# Designing a minibinder against TsaE

The target is the bacterial tRNA threonylcarbamoyladenosine biosynthesis protein TsaE.

Target sequence: MQLRTSSVDATRALAAALAELVRGGDLLVLAGDLGAGKTAFTQGLGAALGVEGPITSPTFTLARQYDGTRLRLHHLDVYRFDATAEVLDVGLAELLDDDRAVTVIEWGDAILPALPRNLLEVRFTLGEGDDDRDIVLRPIGDSWAARRRALATALDPWSVDGGAIGGAGC

Starting binder sequence: MTLEEYKARYPLGINPKELNLEEAVPAFERAMEYWRLLSASGDPRYEEERDRVQDQAQALFRQMARVAKELRERGQQ

Predicted starting complex, target first:
């Protein structure tokens, strides 16, 4: 599923629309370069889950937890994970077992084999304009595959006609 | 490299639930490396083995997390 946003506010709005389809125990893996929109997406998602106050990138912290009125949010950034011990120290397996939370892992493709095969991958790349972002959703596992049509409907305002990155003239 | 050669180079062990932390951590790291090698090959003939290795890596991760949690709850600081 290929999407495009033209502003930070649009990325937050996209995340809020996606939040209507998120359930407790869900796992989202955010991939993409620094500054590509991962934290803005997490901010929009958290706001829609009823999280109060600011959501900030866990720059040098490994994980932060937020209580939303609708769901708890576990927000992780694994960019700095160098060893298996750091994965164990953050208690990732315990966070993933929380069926009243959604877990969002920035840079989570780096540890993908350790993750359950039931997740939504969200990949961000820079678009043509300074504020443009190309966003690709990849449902993994039966639970997310079953929501594919609902995702397409909810996210239609940001959908692109067929083209992937570079589809318009090199 | 044949599948037999990969399996000989990257032994994954038999049952993750029987492993202590000192055994499970190296086994998990081997499984992660093996998965990355099979994935980088792009060879569809290895997809079943890649999936098996991923299942093993997840089981090892859960075992490591379980043992680590038990140690923390005993007040080992």
């Amino acid at each position: 599923m290929q999407l495009r946003t033209s502003s930070v506010d649009a990325t937050r709005a996209l995340a809020a629309a996606l939040a209507e389809l998120v359930r407790g125990g869900d796992l989202l893996v955010l991939a993409g370069d620094l500054g590509a929109g991962k934290t803005a997406f997490t901010q929009g998602l958290g706001a829609a889950l009823g999280v109060e106050g600011p959501i900030t990138s866990p720059t040098f912290t490994l994980a932060r937890q937020y209580d939303g009125t609708r769901l708890r949010l576990h927000h992780l950034d694994v960019y700095r994970f160098d060893a298996t011990a750091e994965v164990l120290d953050v208690g990732l397996a315990e966070l993933l077992d929380d069926d009243r939370a959604v877990t969002v892992i920035e840079w989570g493709d780096a540890i993908l084999p350790a993750l359950p095969r039931n997740l939504l991958e969200v990949r961000f790349t820079l678009g043509e304009g300074d504020d443009d972002r190309d966003i690709v959703l990849r449902p993994i596992g039966d639970s997310w595959a079953a929501r594919r049509r609902a995702l397409a409907t909810a996210l239609d305002p940001w959908s692109v006609d067929g083209g992937a990155i570079g589809g318009a003239g090199c | 490299m044949t599948l037999e050669e990969y399996k000989a180079r990257y032994p994954l062990g038999i049952n993750p639930k029987e492993l202590n932390l000192e055994e499970a951590v190296p086994a998990f790291e081997r499984a992660m490396e093996y998965w990355r090698l099979l994935s980088a090959s792009g060879d569809p003939r290895y997809e079943e083995e890649r999936d098996r290795v991923q299942d093993q890596a997840q089981a090892l991760f859960r075992q490591m997390a379980r043992v680590a949690k038990e140690l923390r709850e005993r007040g080992q600081q």

All structures and binding changes described here come from computational modelling of the interface, not from measurement.

## Binder helix 3

The first variant makes Phe61Leu, Ala65Gly, Lys69Tyr and Arg72His in the binder's third helix, and it ranks lower than the starting design. Neither design can be placed reliably on TsaE, so no contact explains the difference. The starting design remains the baseline, the best design so far, on which each new variant is built.

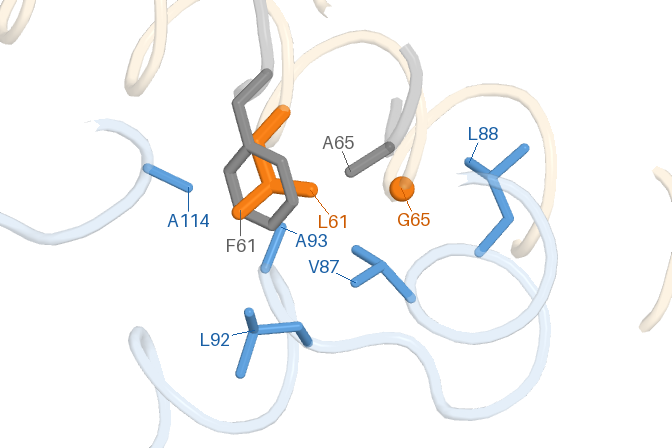
Phe61Leu and Ala65Gly, with old side chains in gray, new ones in orange, and target residues, including Val87, Leu88 and Ala114, in blue. In every panel, a dashed line is a polar contact in that particular model; some don't hold up in repeat predictions, and the text doesn't count them.

With Asp51Glu, Gln58Met, Ala65Gly and Arg72Tyr, predicted binding is weaker, and the binder's placement is still uncertain. Glycine tends to destabilize helices, which may count against both variants so far, but neither tests Ala65Gly alone.

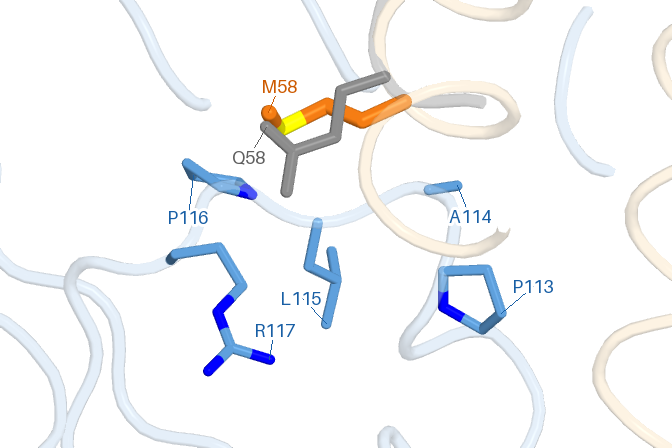
Gln58Met beside target residues Pro113 to Arg117.

Ala65Lys on its own underperforms in silico. A methyl group gives way to a long, charged side chain, but without a dependable model of the complex the cause of the decline is unknown.

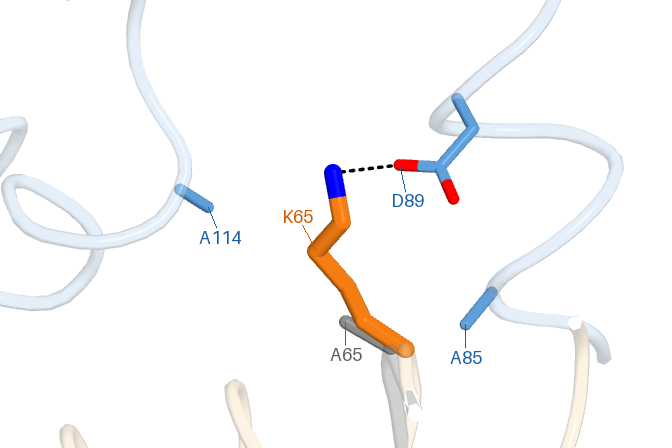
Ala65Lys near target Ala85, Asp89 and Ala114, with the old binder superimposed on the new pose.

Together, Gln58Trp, Phe61Trp and Lys69Arg are expected to hurt binding. The tryptophans offer a broad nonpolar surface, yet the binder still has no well-defined position on the target. The baseline is unchanged.

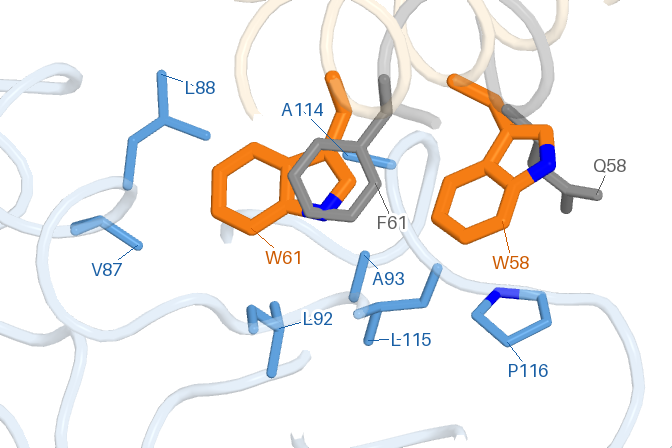
Phe61Trp and Gln58Trp with target residues including Val87, Leu92, Ala93 and Leu115.

## Binder helices 2 and 3 around target Pro113

Arg36Phe, in helix 2, is predicted to boost binding. The complex can now be modelled with confidence, and Phe36 rests against target Ala110 and Pro113. These small nonpolar residues probably suit an aromatic ring better than a flexible, charged arginine. This variant becomes the baseline.

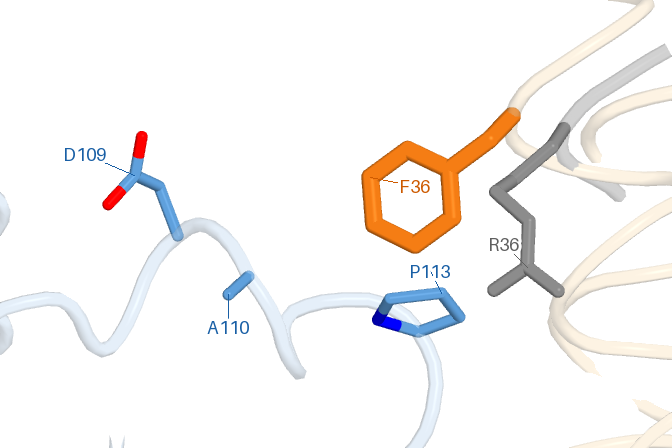
Arg36Phe with target Asp109, Ala110 and Pro113.

Adding Ala57Gly, Gln58Trp and Phe61Val makes predicted binding much stronger. In the baseline, binder Gln58 lies against target Ala114 and Leu115 and hydrogen-bonds to the Leu115 backbone. Trp58 gives up that bond but spans a hydrophobic patch of target Ala93, Leu96, Leu115 and Pro116. Its neighbors shrink: Gly57 only grazes target Pro113, where alanine made firmer contact, and Val61 keeps phenylalanine's contacts with target Val87 and Ala114 while losing Leu92 and Ala93.

The unmutated binder Gln54 also gains contact with target Leu112 and hydrogen bonds to the backbone of Leu112 and Leu115. The smaller side chains may make room for tryptophan and let the helix settle. That would fit the earlier setback with Trp58, which came with a bulky Trp61 and without Phe36, though this variant cannot separate the contributions. All three mutations are carried forward.

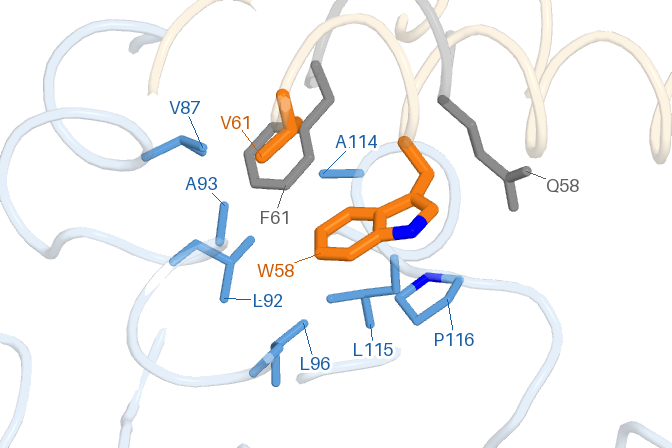
Gln58Trp and Phe61Val with target residues including Val87, Ala93, Leu96, Leu115 and Pro116.

## Target residues from Thr84 to Glu94

Arg72Tyr ranks far lower than the new baseline. Binder Arg72 only brushes target Glu94, and tyrosine makes no lasting contact. Lost charge attraction may contribute, but so light a contact does not explain so large a drop.

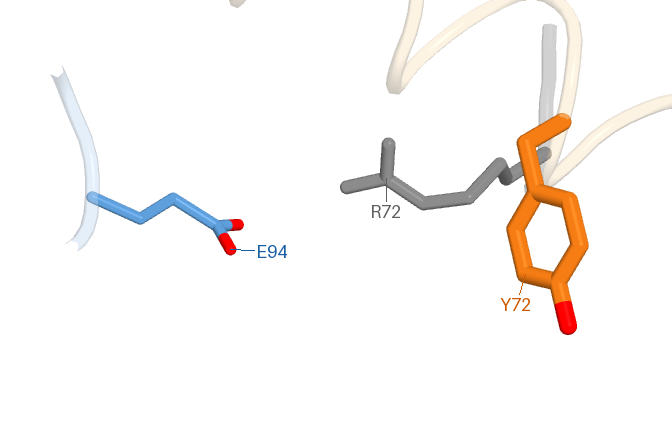
Arg72Tyr and target Glu94.

Glu29Ala is predicted to diminish binding sharply. Binder Glu29 sits against target Thr84 and hydrogen-bonds to it, whereas alanine does neither. Because the mutation stands alone, it suggests that this polar contact helps hold helix 2 in place. The baseline keeps both Arg72 and Glu29.

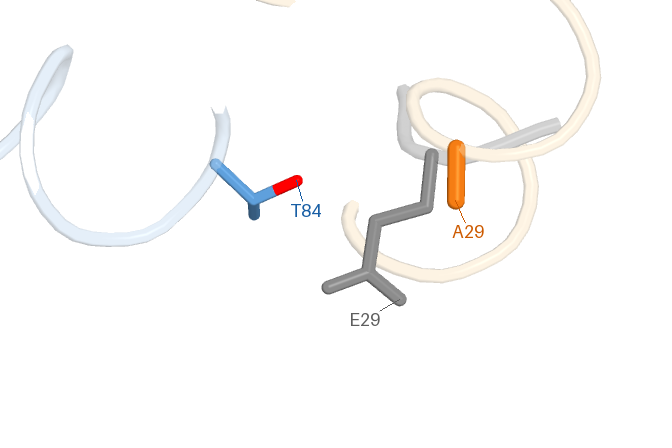
Glu29Ala and target Thr84.

A variant with Phe28Tyr, Gly57Ile and Val61Ile underperforms the baseline in silico. Like phenylalanine, Tyr28 touches target Thr84, but it trades Ala114 for Leu88 and adds hydrogen bonds to the backbone of Ala83 and Thr84. Ile57 meets target Pro113 and Ala114, while Ile61 keeps Ala114 but loses Val87. Elsewhere, binder Trp58 picks up target Leu92, and binder Phe36 loses target Ala110. The added bulk may shift the helices enough that the new contacts fail to repay the lost ones. None of these mutations is kept.

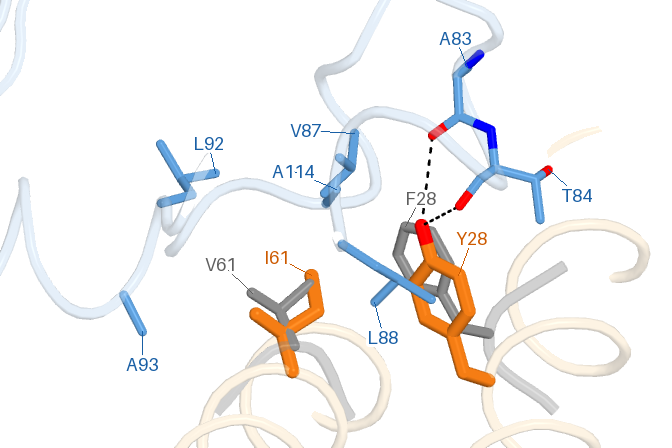
Phe28Tyr and Val61Ile with target residues including Ala83, Thr84, Val87, Leu88 and Ala114.

## The target segment from Leu112 to Arg117

Predicted binding is far weaker with Phe28Pro, Glu29Arg and Gln54Glu, and the binder loses its defined placement. Each mutation has a plausible cost. Proline can disrupt helix 2 and removes the ring that meets target Thr84 and Ala114. Arginine reverses the charge of the binder's hydrogen-bond partner for Thr84. Unlike glutamine, a glutamate side chain cannot donate hydrogen bonds to backbone carbonyls, the likely role of binder Gln54 at target Leu112 and Leu115.

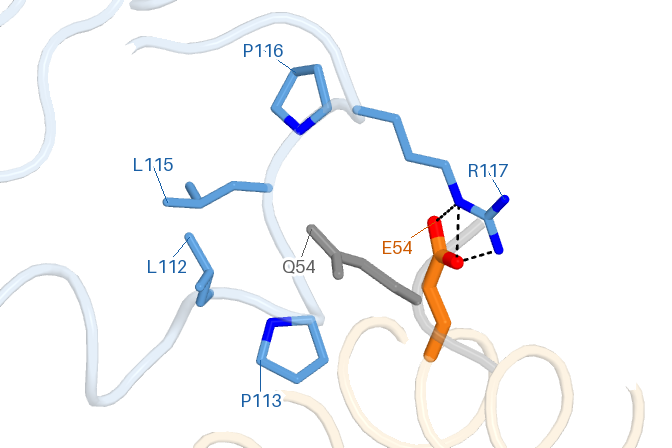
Gln54Glu with target Leu112, Pro113, Leu115, Pro116 and Arg117.

The reversion Trp58Gln ranks lower. Gln58 still touches target Leu115 and Pro116, and it gains contact with Ala114 and a main-chain hydrogen bond to Pro113, but it no longer reaches Ala93 or Leu96. This isolates a benefit of tryptophan in the current baseline, probably from covering more of the hydrophobic patch. Trp58 stays.

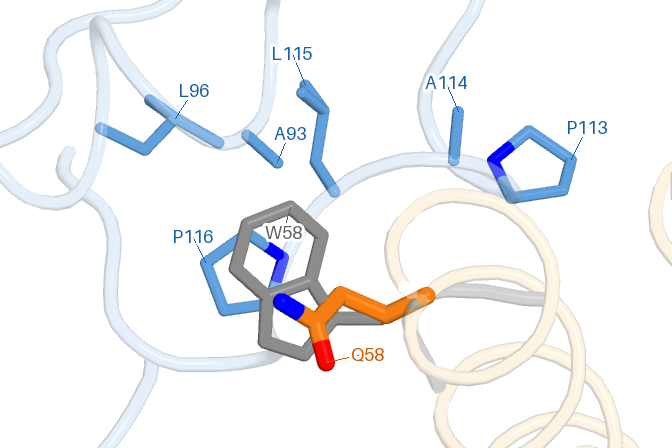
Trp58Gln with target Ala93, Leu96 and Pro113 to Pro116.

Combining Glu29Gln, Gln54Asn and Ala65Ile is expected to hurt binding greatly, and no reliable arrangement of the complex emerges. Asparagine keeps the amide but is one carbon shorter, perhaps too short to bridge the target backbone. Gln29 could alter the bond to target Thr84, and isoleucine could crowd target Leu88 and Ala93, which Ala65 just skims. The effects cannot be separated, and the baseline stands.

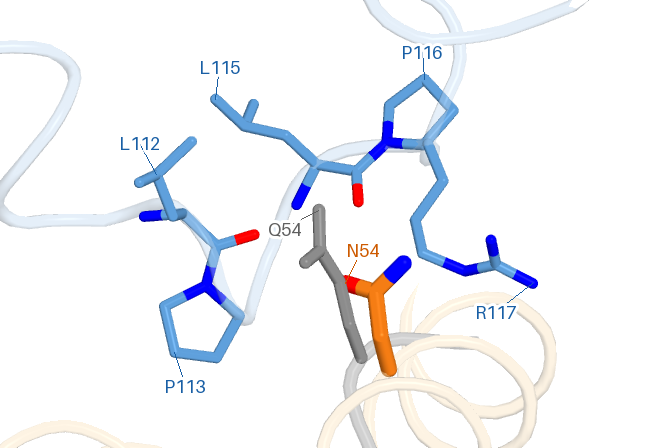
Gln54Asn near target Leu112, Leu115 and Arg117, with the variant superimposed on the earlier design's pose.

## The rim and outer surface of the binder

The variant carrying Arg30Met, Ser39Lys, Tyr46Asp and Arg50Lys outperforms the baseline in silico. None of the old side chains touches the target consistently. Of the new ones, Lys39 approaches target Arg123, a pairing of like charges that would normally be unfavorable. Binder Asp55 does gain packing against target Arg117, so the benefit may be indirect, but the contacts do not clearly explain it. All four mutations enter the baseline.

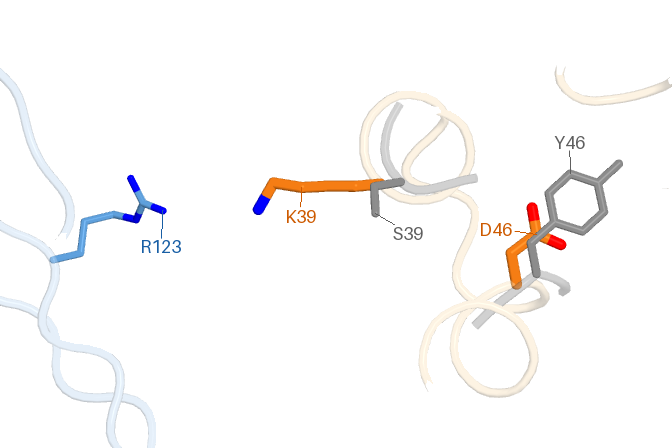
Ser39Lys and Tyr46Asp, shown with target Arg123.

Asn20Ser, Glu48Asp and Val67Ala leave predicted binding essentially unchanged. These positions, one in a loop and two in helix 3, make no persistent target contact before or after. The packing of binder Asp55 against target Arg117 disappears, which cautions against crediting it for the previous gain. The mutations are not adopted.

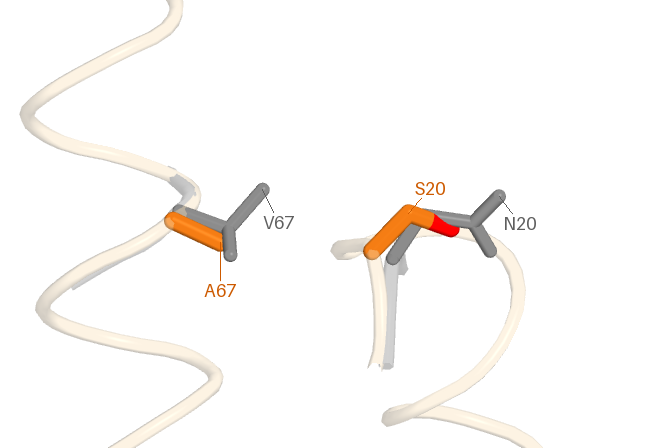
Asn20Ser and Val67Ala, with no target residue near enough to be drawn.

## The binder face opposite target Leu112 and Arg117

With Trp35Phe, Asp51Leu, Gln54Arg and Trp58Phe, the design ranks far lower, and its position on TsaE becomes uncertain. In the baseline, binder Trp35 covers target Leu112 and Pro113, and binder Asp51 forms a salt bridge and a hydrogen bond with target Arg117. Leucine cannot form that salt bridge, arginine may not fit where Gln54 meets the target backbone, and both phenylalanines offer less surface than tryptophan. Any of these could contribute, and the variant is set aside.

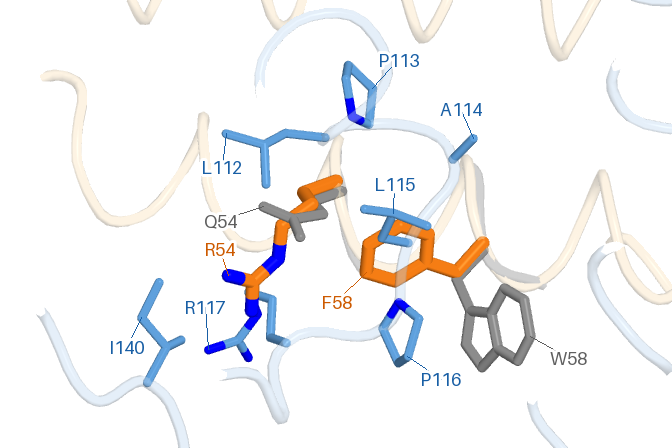
Trp58Phe and Gln54Arg near target Leu112 to Arg117 and Ile140, with the variant superimposed on the earlier design's pose.

## The whole interface

The best design carries Arg30Met, Arg36Phe, Ser39Lys, Tyr46Asp, Arg50Lys, Ala57Gly, Gln58Trp and Phe61Val. It ranks far higher than the start, and its interface is predicted with confidence.

Final binder sequence: MTLEEYKARYPLGINPKELNLEEAVPAFEMAMEYWFLLKASGDPRDEEEKDRVQDQGWALVRQMARVAKELRERGQQ

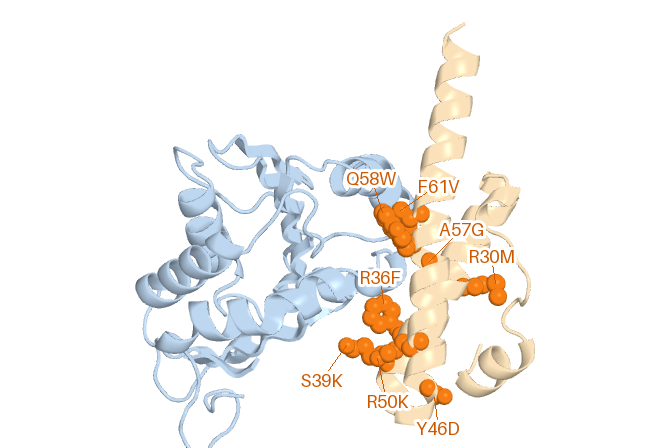
The final complex, with the target in pale blue, the binder in pale orange, and side chains that differ from the start as orange spheres.

The predictions favor a binder that covers TsaE's nonpolar surface with large hydrophobic side chains from two helices. On helix 2, Phe36 joins Met32 and Trp35 around target Pro113, while Phe28 meets target Thr84 and Ala114. On helix 3, Trp58 spans target Ala93, Leu96, Leu115 and Pro116, and Val61 and Met64 extend the coverage to target Val87 and Leu88. Single mutations support phenylalanine at 36 and tryptophan at 58, whereas small residues at 57 and 61 are supported only in combination.

Around this core, the predictions favor well-matched polar groups: glutamate at binder position 29 for target Thr84, glutamine at 54 for the backbone of target Leu112 and Leu115, and aspartates at 51 and 55 for target Arg117. Of these, only Glu29 is tested alone. Binder Arg72 is also preferred, for reasons that remain unclear. The modelled results argue against added bulk beside Trp58, proline in helix 2, and replacements that change the reach or charge of the polar contacts, even when they look conservative.